The surface that this nanobody covers is built from several loops and the neighbouring helices of a bacterial CoA-binding domain-containing protein. It mixes charged side chains, including arginines and an aspartate, with nonpolar ones such as proline and leucine.

The target sequence is: MWTAPDDATIAQILRDTKTIAIVGVSANPDRPSHGVYRYLAEHSPYRIFLVNPTISELDGKTVYPSLDALPETPDVVDVFRRPEELAGIAQEAIDIGARTLWFQLDLVDLDAANKATEAGLQVVMDRCTEIEFARLGPH

The starting nanobody is: EVQLQASGGGLVQAGGSLRLSCAASRSIFLYIYSGWYRQAPGKQRELVASIFAGDTTKYPDSVKGRFAISRDNAENTVYLQMNSLKPEDTAVYYCNTINSYDEEFWGQGTQVTVSS

Residues are numbered sequentially along each chain, not by an antibody numbering scheme. All structures are computed, and every change in binding reflects how a structure-predicting model rates the interface, not a measurement.

In the starting design, CDR3 lies against target R31 and P32 and reaches R81, R82, P83, L105 and L107, while CDR1 and CDR2 meet target D30 and P32. Each mutant carries a single replacement in the nanobody and is compared with the parent, meaning the best design up to that point.

The CDR3 mutant Y101E is predicted to bind far more weakly than the parent. The tyrosine rests against target R81, R82, P83 and L107, whereas with glutamate the model cannot place the nanobody reliably. An acid might seem suited to a site beside two arginines, but the result suggests that this patch favours a broad ring lying against proline, leucine and the aliphatic parts of the arginine side chains.

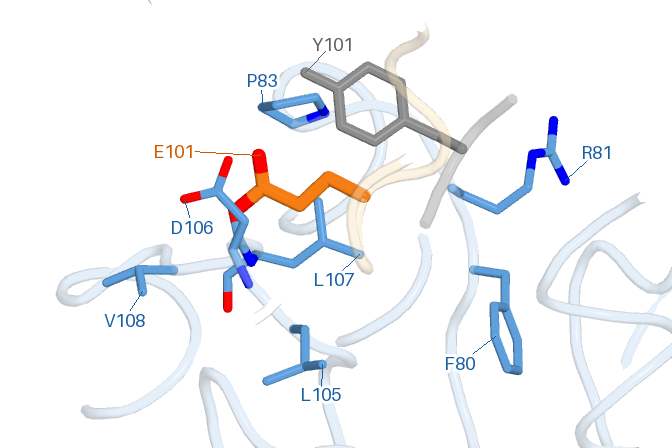
Y101E laid onto the parent's pose near target R81, P83 and L107, with the old side chain in gray, the new one in orange and target residues in blue. Here and below, any dashes link polar atoms that lie close in one sampled model; the discussion ignores those that don't recur across predictions.

Y33A, in CDR1, leaves predicted binding essentially unchanged. The tyrosine lies against target D30, and the alanine contacts target P32 instead. The ring appears dispensable, perhaps because a small nonpolar contact with the proline makes up for it. The parent keeps Y33.

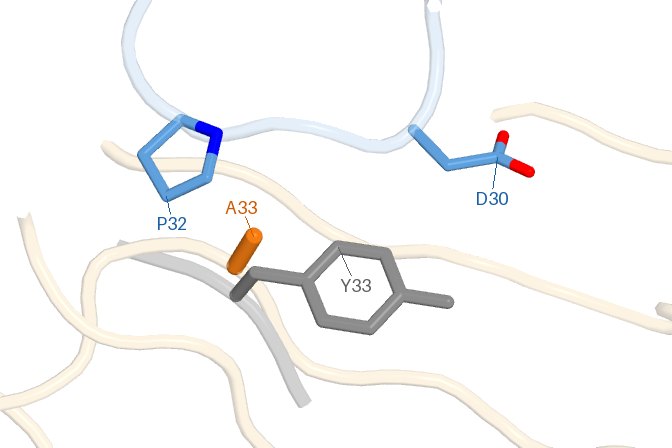
Y33A with target D30 and P32.

With S100L in CDR3, predicted affinity is much lower. The serine hydrogen-bonds to the backbone of target L105 and sits against L107. Leucine gives up both interactions and contacts target P32, F80, Q104, L105 and C128. Reaching more of the target does not help here, possibly because the bulky side chain crowds a confined space and shifts the loop.

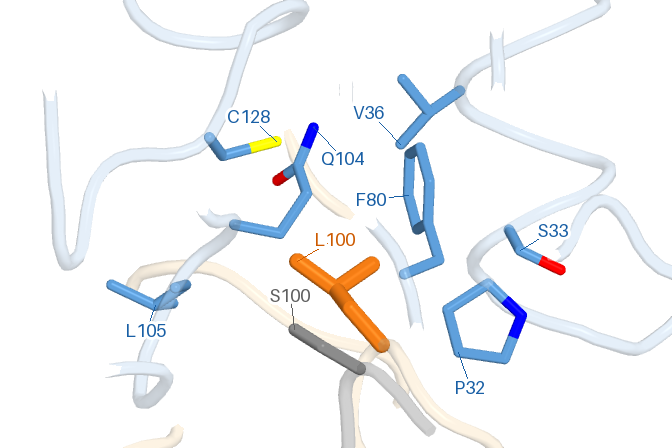
S100L among target P32, F80, Q104, L105 and C128.

A smaller replacement at the same position, S100A, comes out level with the parent in the prediction. Alanine cannot form the side-chain hydrogen bond to target L105 and only grazes P32, F80, Q104, L105 and L107. That bond therefore seems to be optional, and the leucine result is more plausibly a matter of size. S100 is retained.

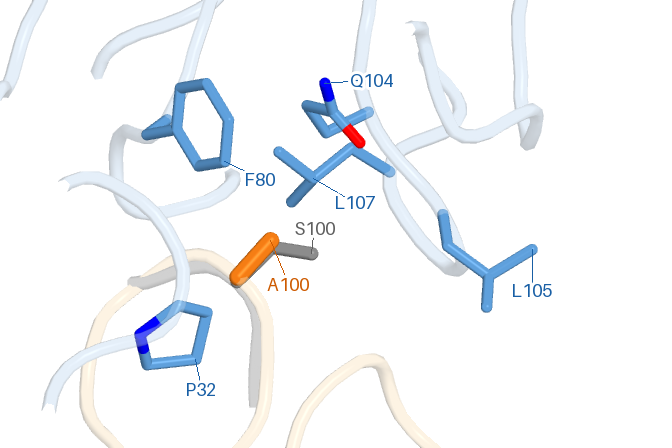
S100A with target P32, F80, Q104, L105 and L107.

L30F, in CDR1, makes no appreciable difference to predicted binding. Neither leucine nor phenylalanine holds a consistent contact with the target, so the larger nonpolar side chain apparently has nothing to rest against. The replacement is not carried forward.

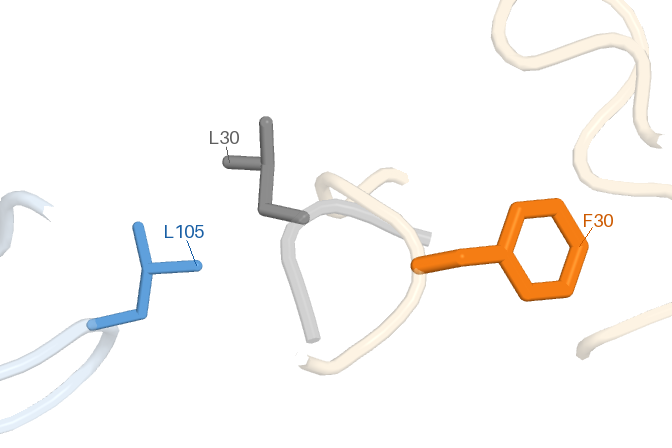
L30F shown with target L105.

The CDR1 mutant Y33E is much less likely to bind, by the model. The tyrosine's contact with target D30 gives way to marginal contacts with D30, R31 and P32. Because alanine is tolerated here, loss of the ring is an unlikely cause. The glutamate more probably brings a negative charge too close to target D30, without forming a compensating salt bridge to R31.

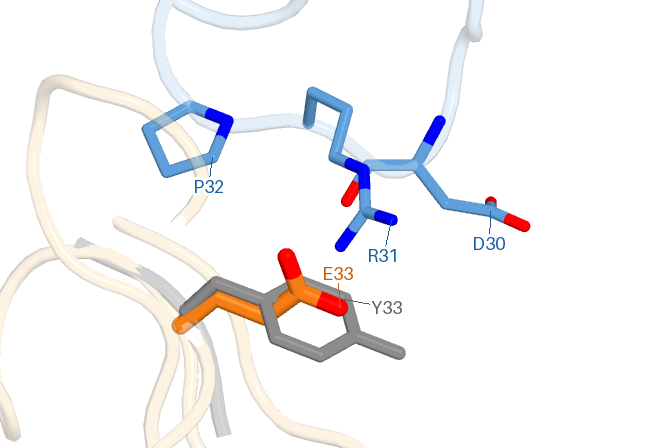
Y33E beside target D30, R31 and P32.

N99Y, in CDR3, comes out far behind in the prediction. The asparagine only brushes target P32; the tyrosine brushes P32 and D106, and nanobody E104 gains a packing contact with target R31. These contacts do not account for the drop. One possibility is that N99 supports the shape of CDR3 in a way that a large ring cannot.

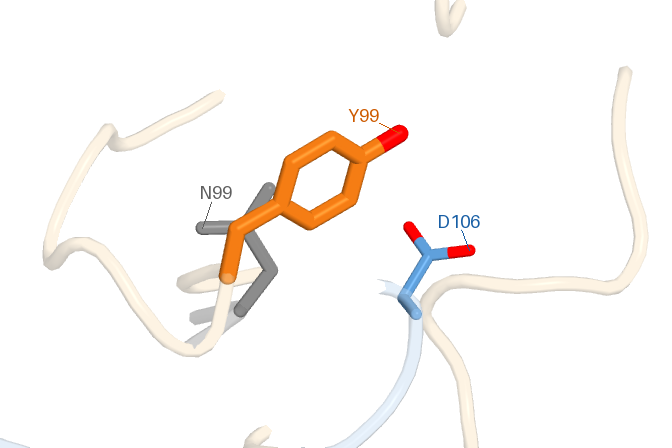
N99Y shown with target D106.

Predicted binding is far weaker for the CDR3 mutant S100E. In place of the serine's contacts with target L105 and L107, the model finds no dependable binding arrangement. Glutamate is both larger and charged, and would presumably have to shed water to enter a tight, largely nonpolar space.

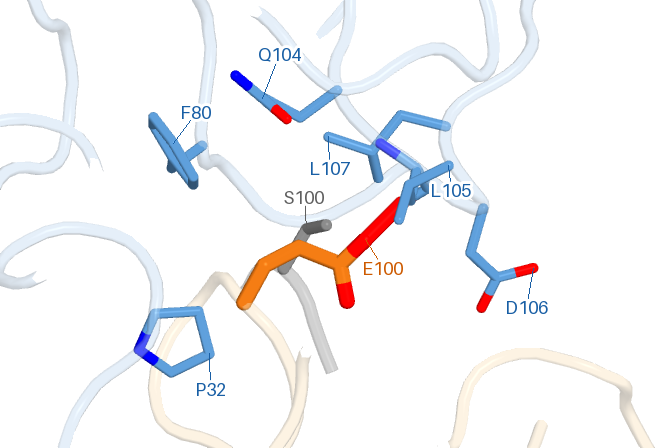
S100E near target P32, F80, Q104, L105 and L107.

The shorter acid in S100D also gives a much lower predicted affinity. Again the position of the nanobody is uncertain, and no new contacts can be set against the serine's hydrogen bond to target L105. Shortening the side chain brings no rescue, which suggests that even aspartate is too large here, that its charge is unwelcome, or both.

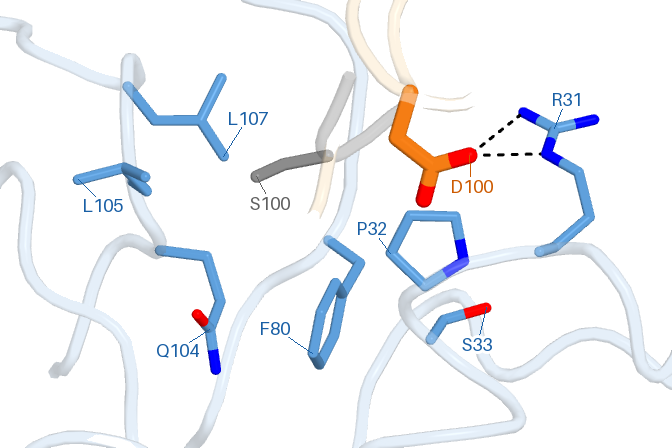
S100D near target R31, P32, F80, Q104 and L105.

D102L, in CDR3, is predicted to bind far more weakly. The aspartate lies against target R31, which also forms a salt bridge with nanobody E104, while the leucine mutant has no well-defined bound position. Leucine is broadly similar in shape but uncharged, so the likely loss is an acidic partner for the arginine.

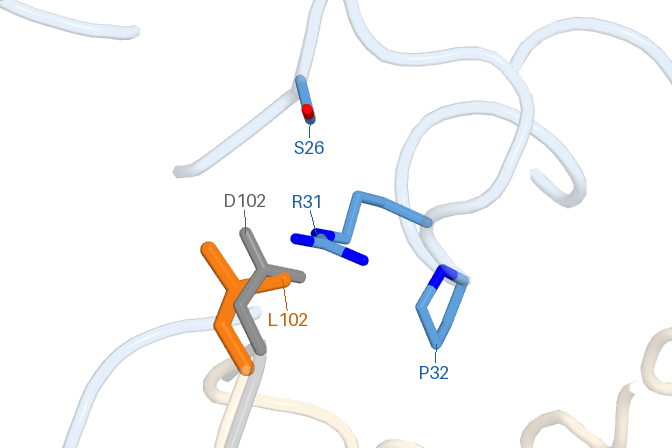
D102L with target S26, R31 and P32.

The CDR1 mutant L30K is about as likely to bind as the parent, by the model. Lysine, like leucine, makes no lasting contact with the target. Tolerance of both an aromatic ring and a positive charge suggests that this position lies outside the working interface. L30 stays.

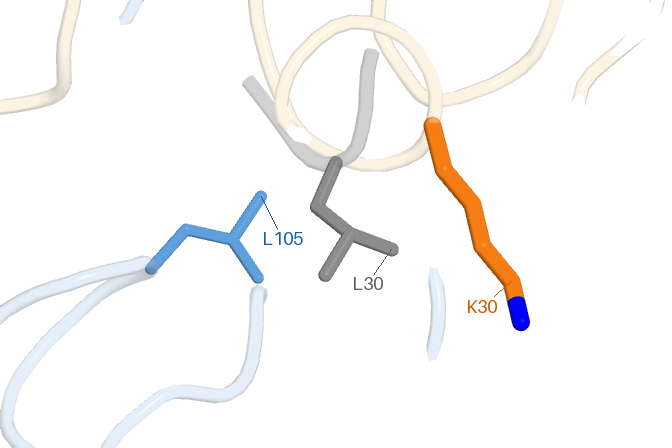
L30K shown with target L105.

At the next CDR1 position, Y31F has no notable effect on predicted affinity. The tyrosine makes only glancing contact with target L105, and the phenylalanine has no regular partner. The hydroxyl group evidently contributes little, and the parent keeps Y31.

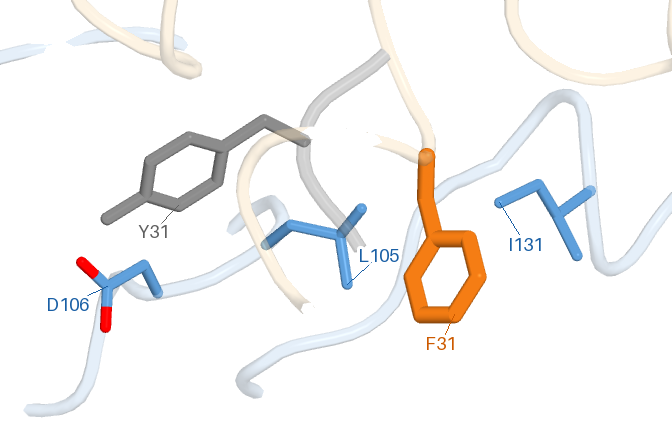
Y31F with target L105, D106 and I131.

With G54L in CDR2, predicted binding is stronger. Glycine, lacking a side chain, merely skims target E130. Leucine settles against target Y39, E130, I131 and A134, and nanobody F29 gains a contact with I131 as well. The leucine appears to cover a mostly nonpolar helical patch that glycine leaves open, extending the interface. This mutant becomes the parent.

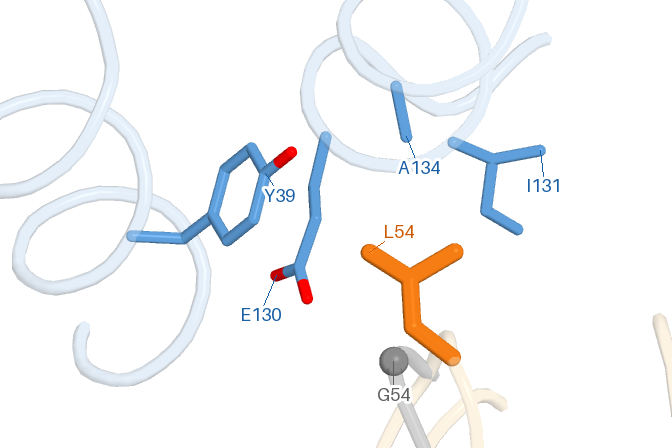
G54L against target Y39, E130, I131 and A134.

Made on this parent, the CDR3 mutant D102I falls far behind in the prediction. D102 here both lies against target R31 and forms a salt bridge with it. Isoleucine keeps the contact but cannot pair with the charge, and nanobody F29 loses its hold on target I131. Together with D102L, this suggests that nonpolar contact alone cannot stand in for the acid.

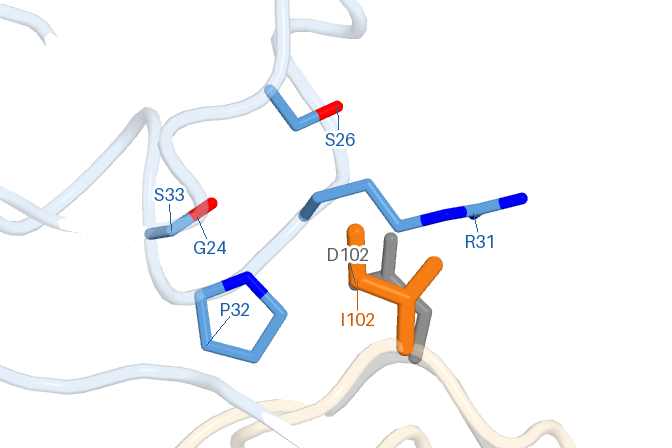
D102I near target S26, R31, P32 and S33.

Predicted affinity is lower for Y101Q, in CDR3. Glutamine meets the same target residues as tyrosine, namely R81, R82, P83 and L107. Elsewhere, nanobody E103 gains a salt bridge to target R82, while nanobody K58 loses its bridge to target D30. A narrow, flexible side chain probably covers the patch less well than a ring does. The penalty is milder than for glutamate, although the two mutants have different parents.

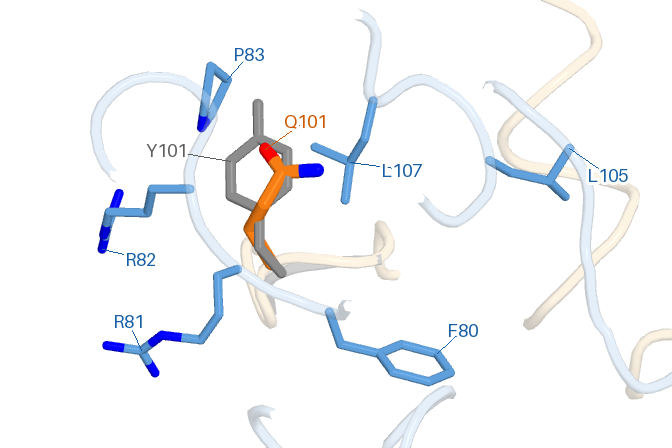
Y101Q with target R81, R82, P83 and L107.

N99Q, which lengthens a CDR3 side chain by one methylene group, is predicted to bind more weakly. Glutamine adds only a faint contact with target D106 to the existing faint one with P32. The losses lie elsewhere: nanobody F29 leaves target I131, Y33 loses the contact it makes with target P32 in this parent, and K58 no longer pairs with target D30. As with tyrosine, a larger residue here may disturb CDR3 and, through it, the seating of the other loops.

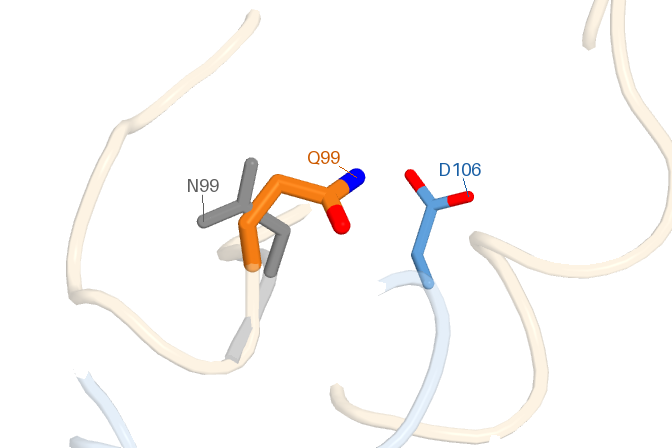
N99Q shown with target D106.

The CDR2 mutant K58R comes out ahead in the prediction. Arginine keeps the lysine's salt bridge to target D30 and adds a contact with target P29, while nanobody S50 gains a hydrogen bond to D30. Against this, the new side chain sits near the like charge of target R38, and nanobody R26 loses a salt bridge that it makes to target D106 in the parent. The flat guanidinium group and the fuller engagement of D30 seem to outweigh those costs. K58R is carried forward alongside G54L.

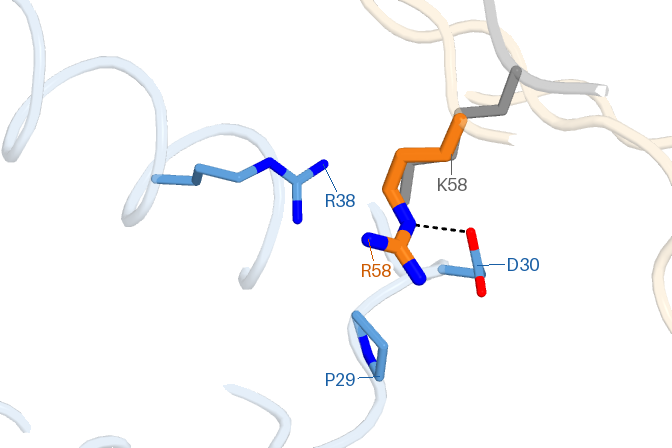
K58R with target P29, D30 and R38.

On the parent carrying both replacements, S100A again leaves predicted binding about the same. The CDR3 serine's hydrogen bond to target L105 and its contact with L107 are exchanged for light contacts with P32, F80, Q104, L105 and L107. Agreement between two backgrounds supports the view that small size matters more here than the hydroxyl group. S100 is kept.

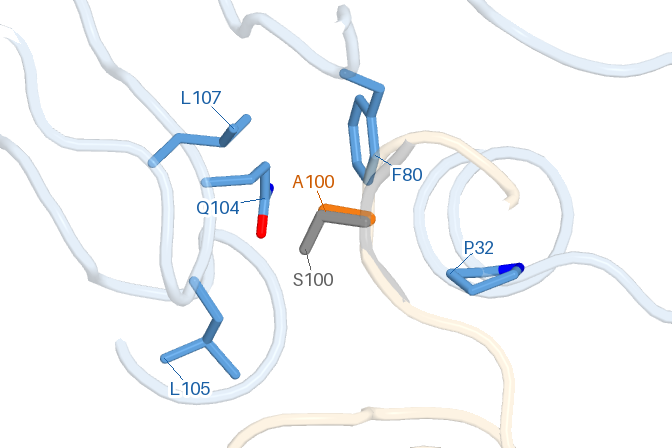
S100A in the updated parent, with target P32, F80, Q104, L105 and L107.

The best design overall carries G54L and K58R, both in CDR2. It is predicted to bind far more tightly than the starting nanobody, and the model is confident of its interface.

Its sequence is: EVQLQASGGGLVQAGGSLRLSCAASRSIFLYIYSGWYRQAPGKQRELVASIFALDTTRYPDSVKGRFAISRDNAENTVYLQMNSLKPEDTAVYYCNTINSYDEEFWGQGTQVTVSS

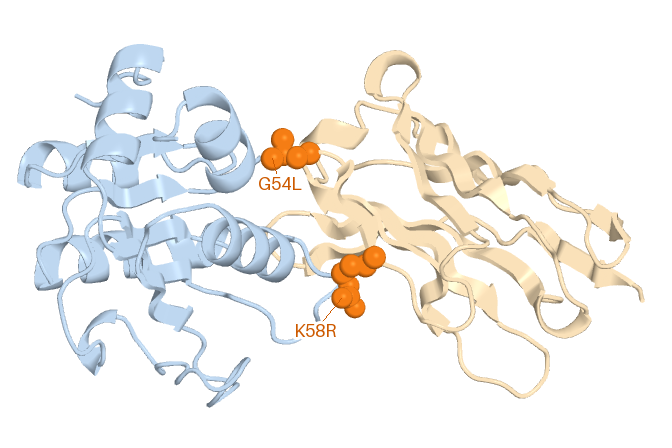
The whole final complex, with the target in pale blue, the nanobody in pale orange and the side chains at replaced positions 54 and 58 as orange spheres.

For this target, the predictions favour a binder that answers the adjacent, opposite charges of D30 and R31. Target D30 takes a basic residue at nanobody position 58, with arginine preferred to lysine, and accepts a hydrogen bond from nanobody S50. Target R31 is best served by an acid at position 102, accompanied by E104. Nonpolar contact matters on two patches: an aromatic ring at position 101 covers target R81, R82, P83 and L107, and leucine at position 54 covers target Y39, E130, I131 and A134. Position 100 calls for a small, uncharged side chain, serine or alanine, and position 99 does best with its original asparagine among the residues tried.

The predictions disfavour bulk or negative charge at nanobody position 100, larger residues at 99, glutamate or glutamine at 101, nonpolar replacements at 102, and an acid at 33, next to target D30. Positions 30 and 31 tolerate the replacements tried but offer no predicted gain. The modelled improvements come from covering an open nonpolar patch and reinforcing an existing charge pair while leaving CDR3 intact.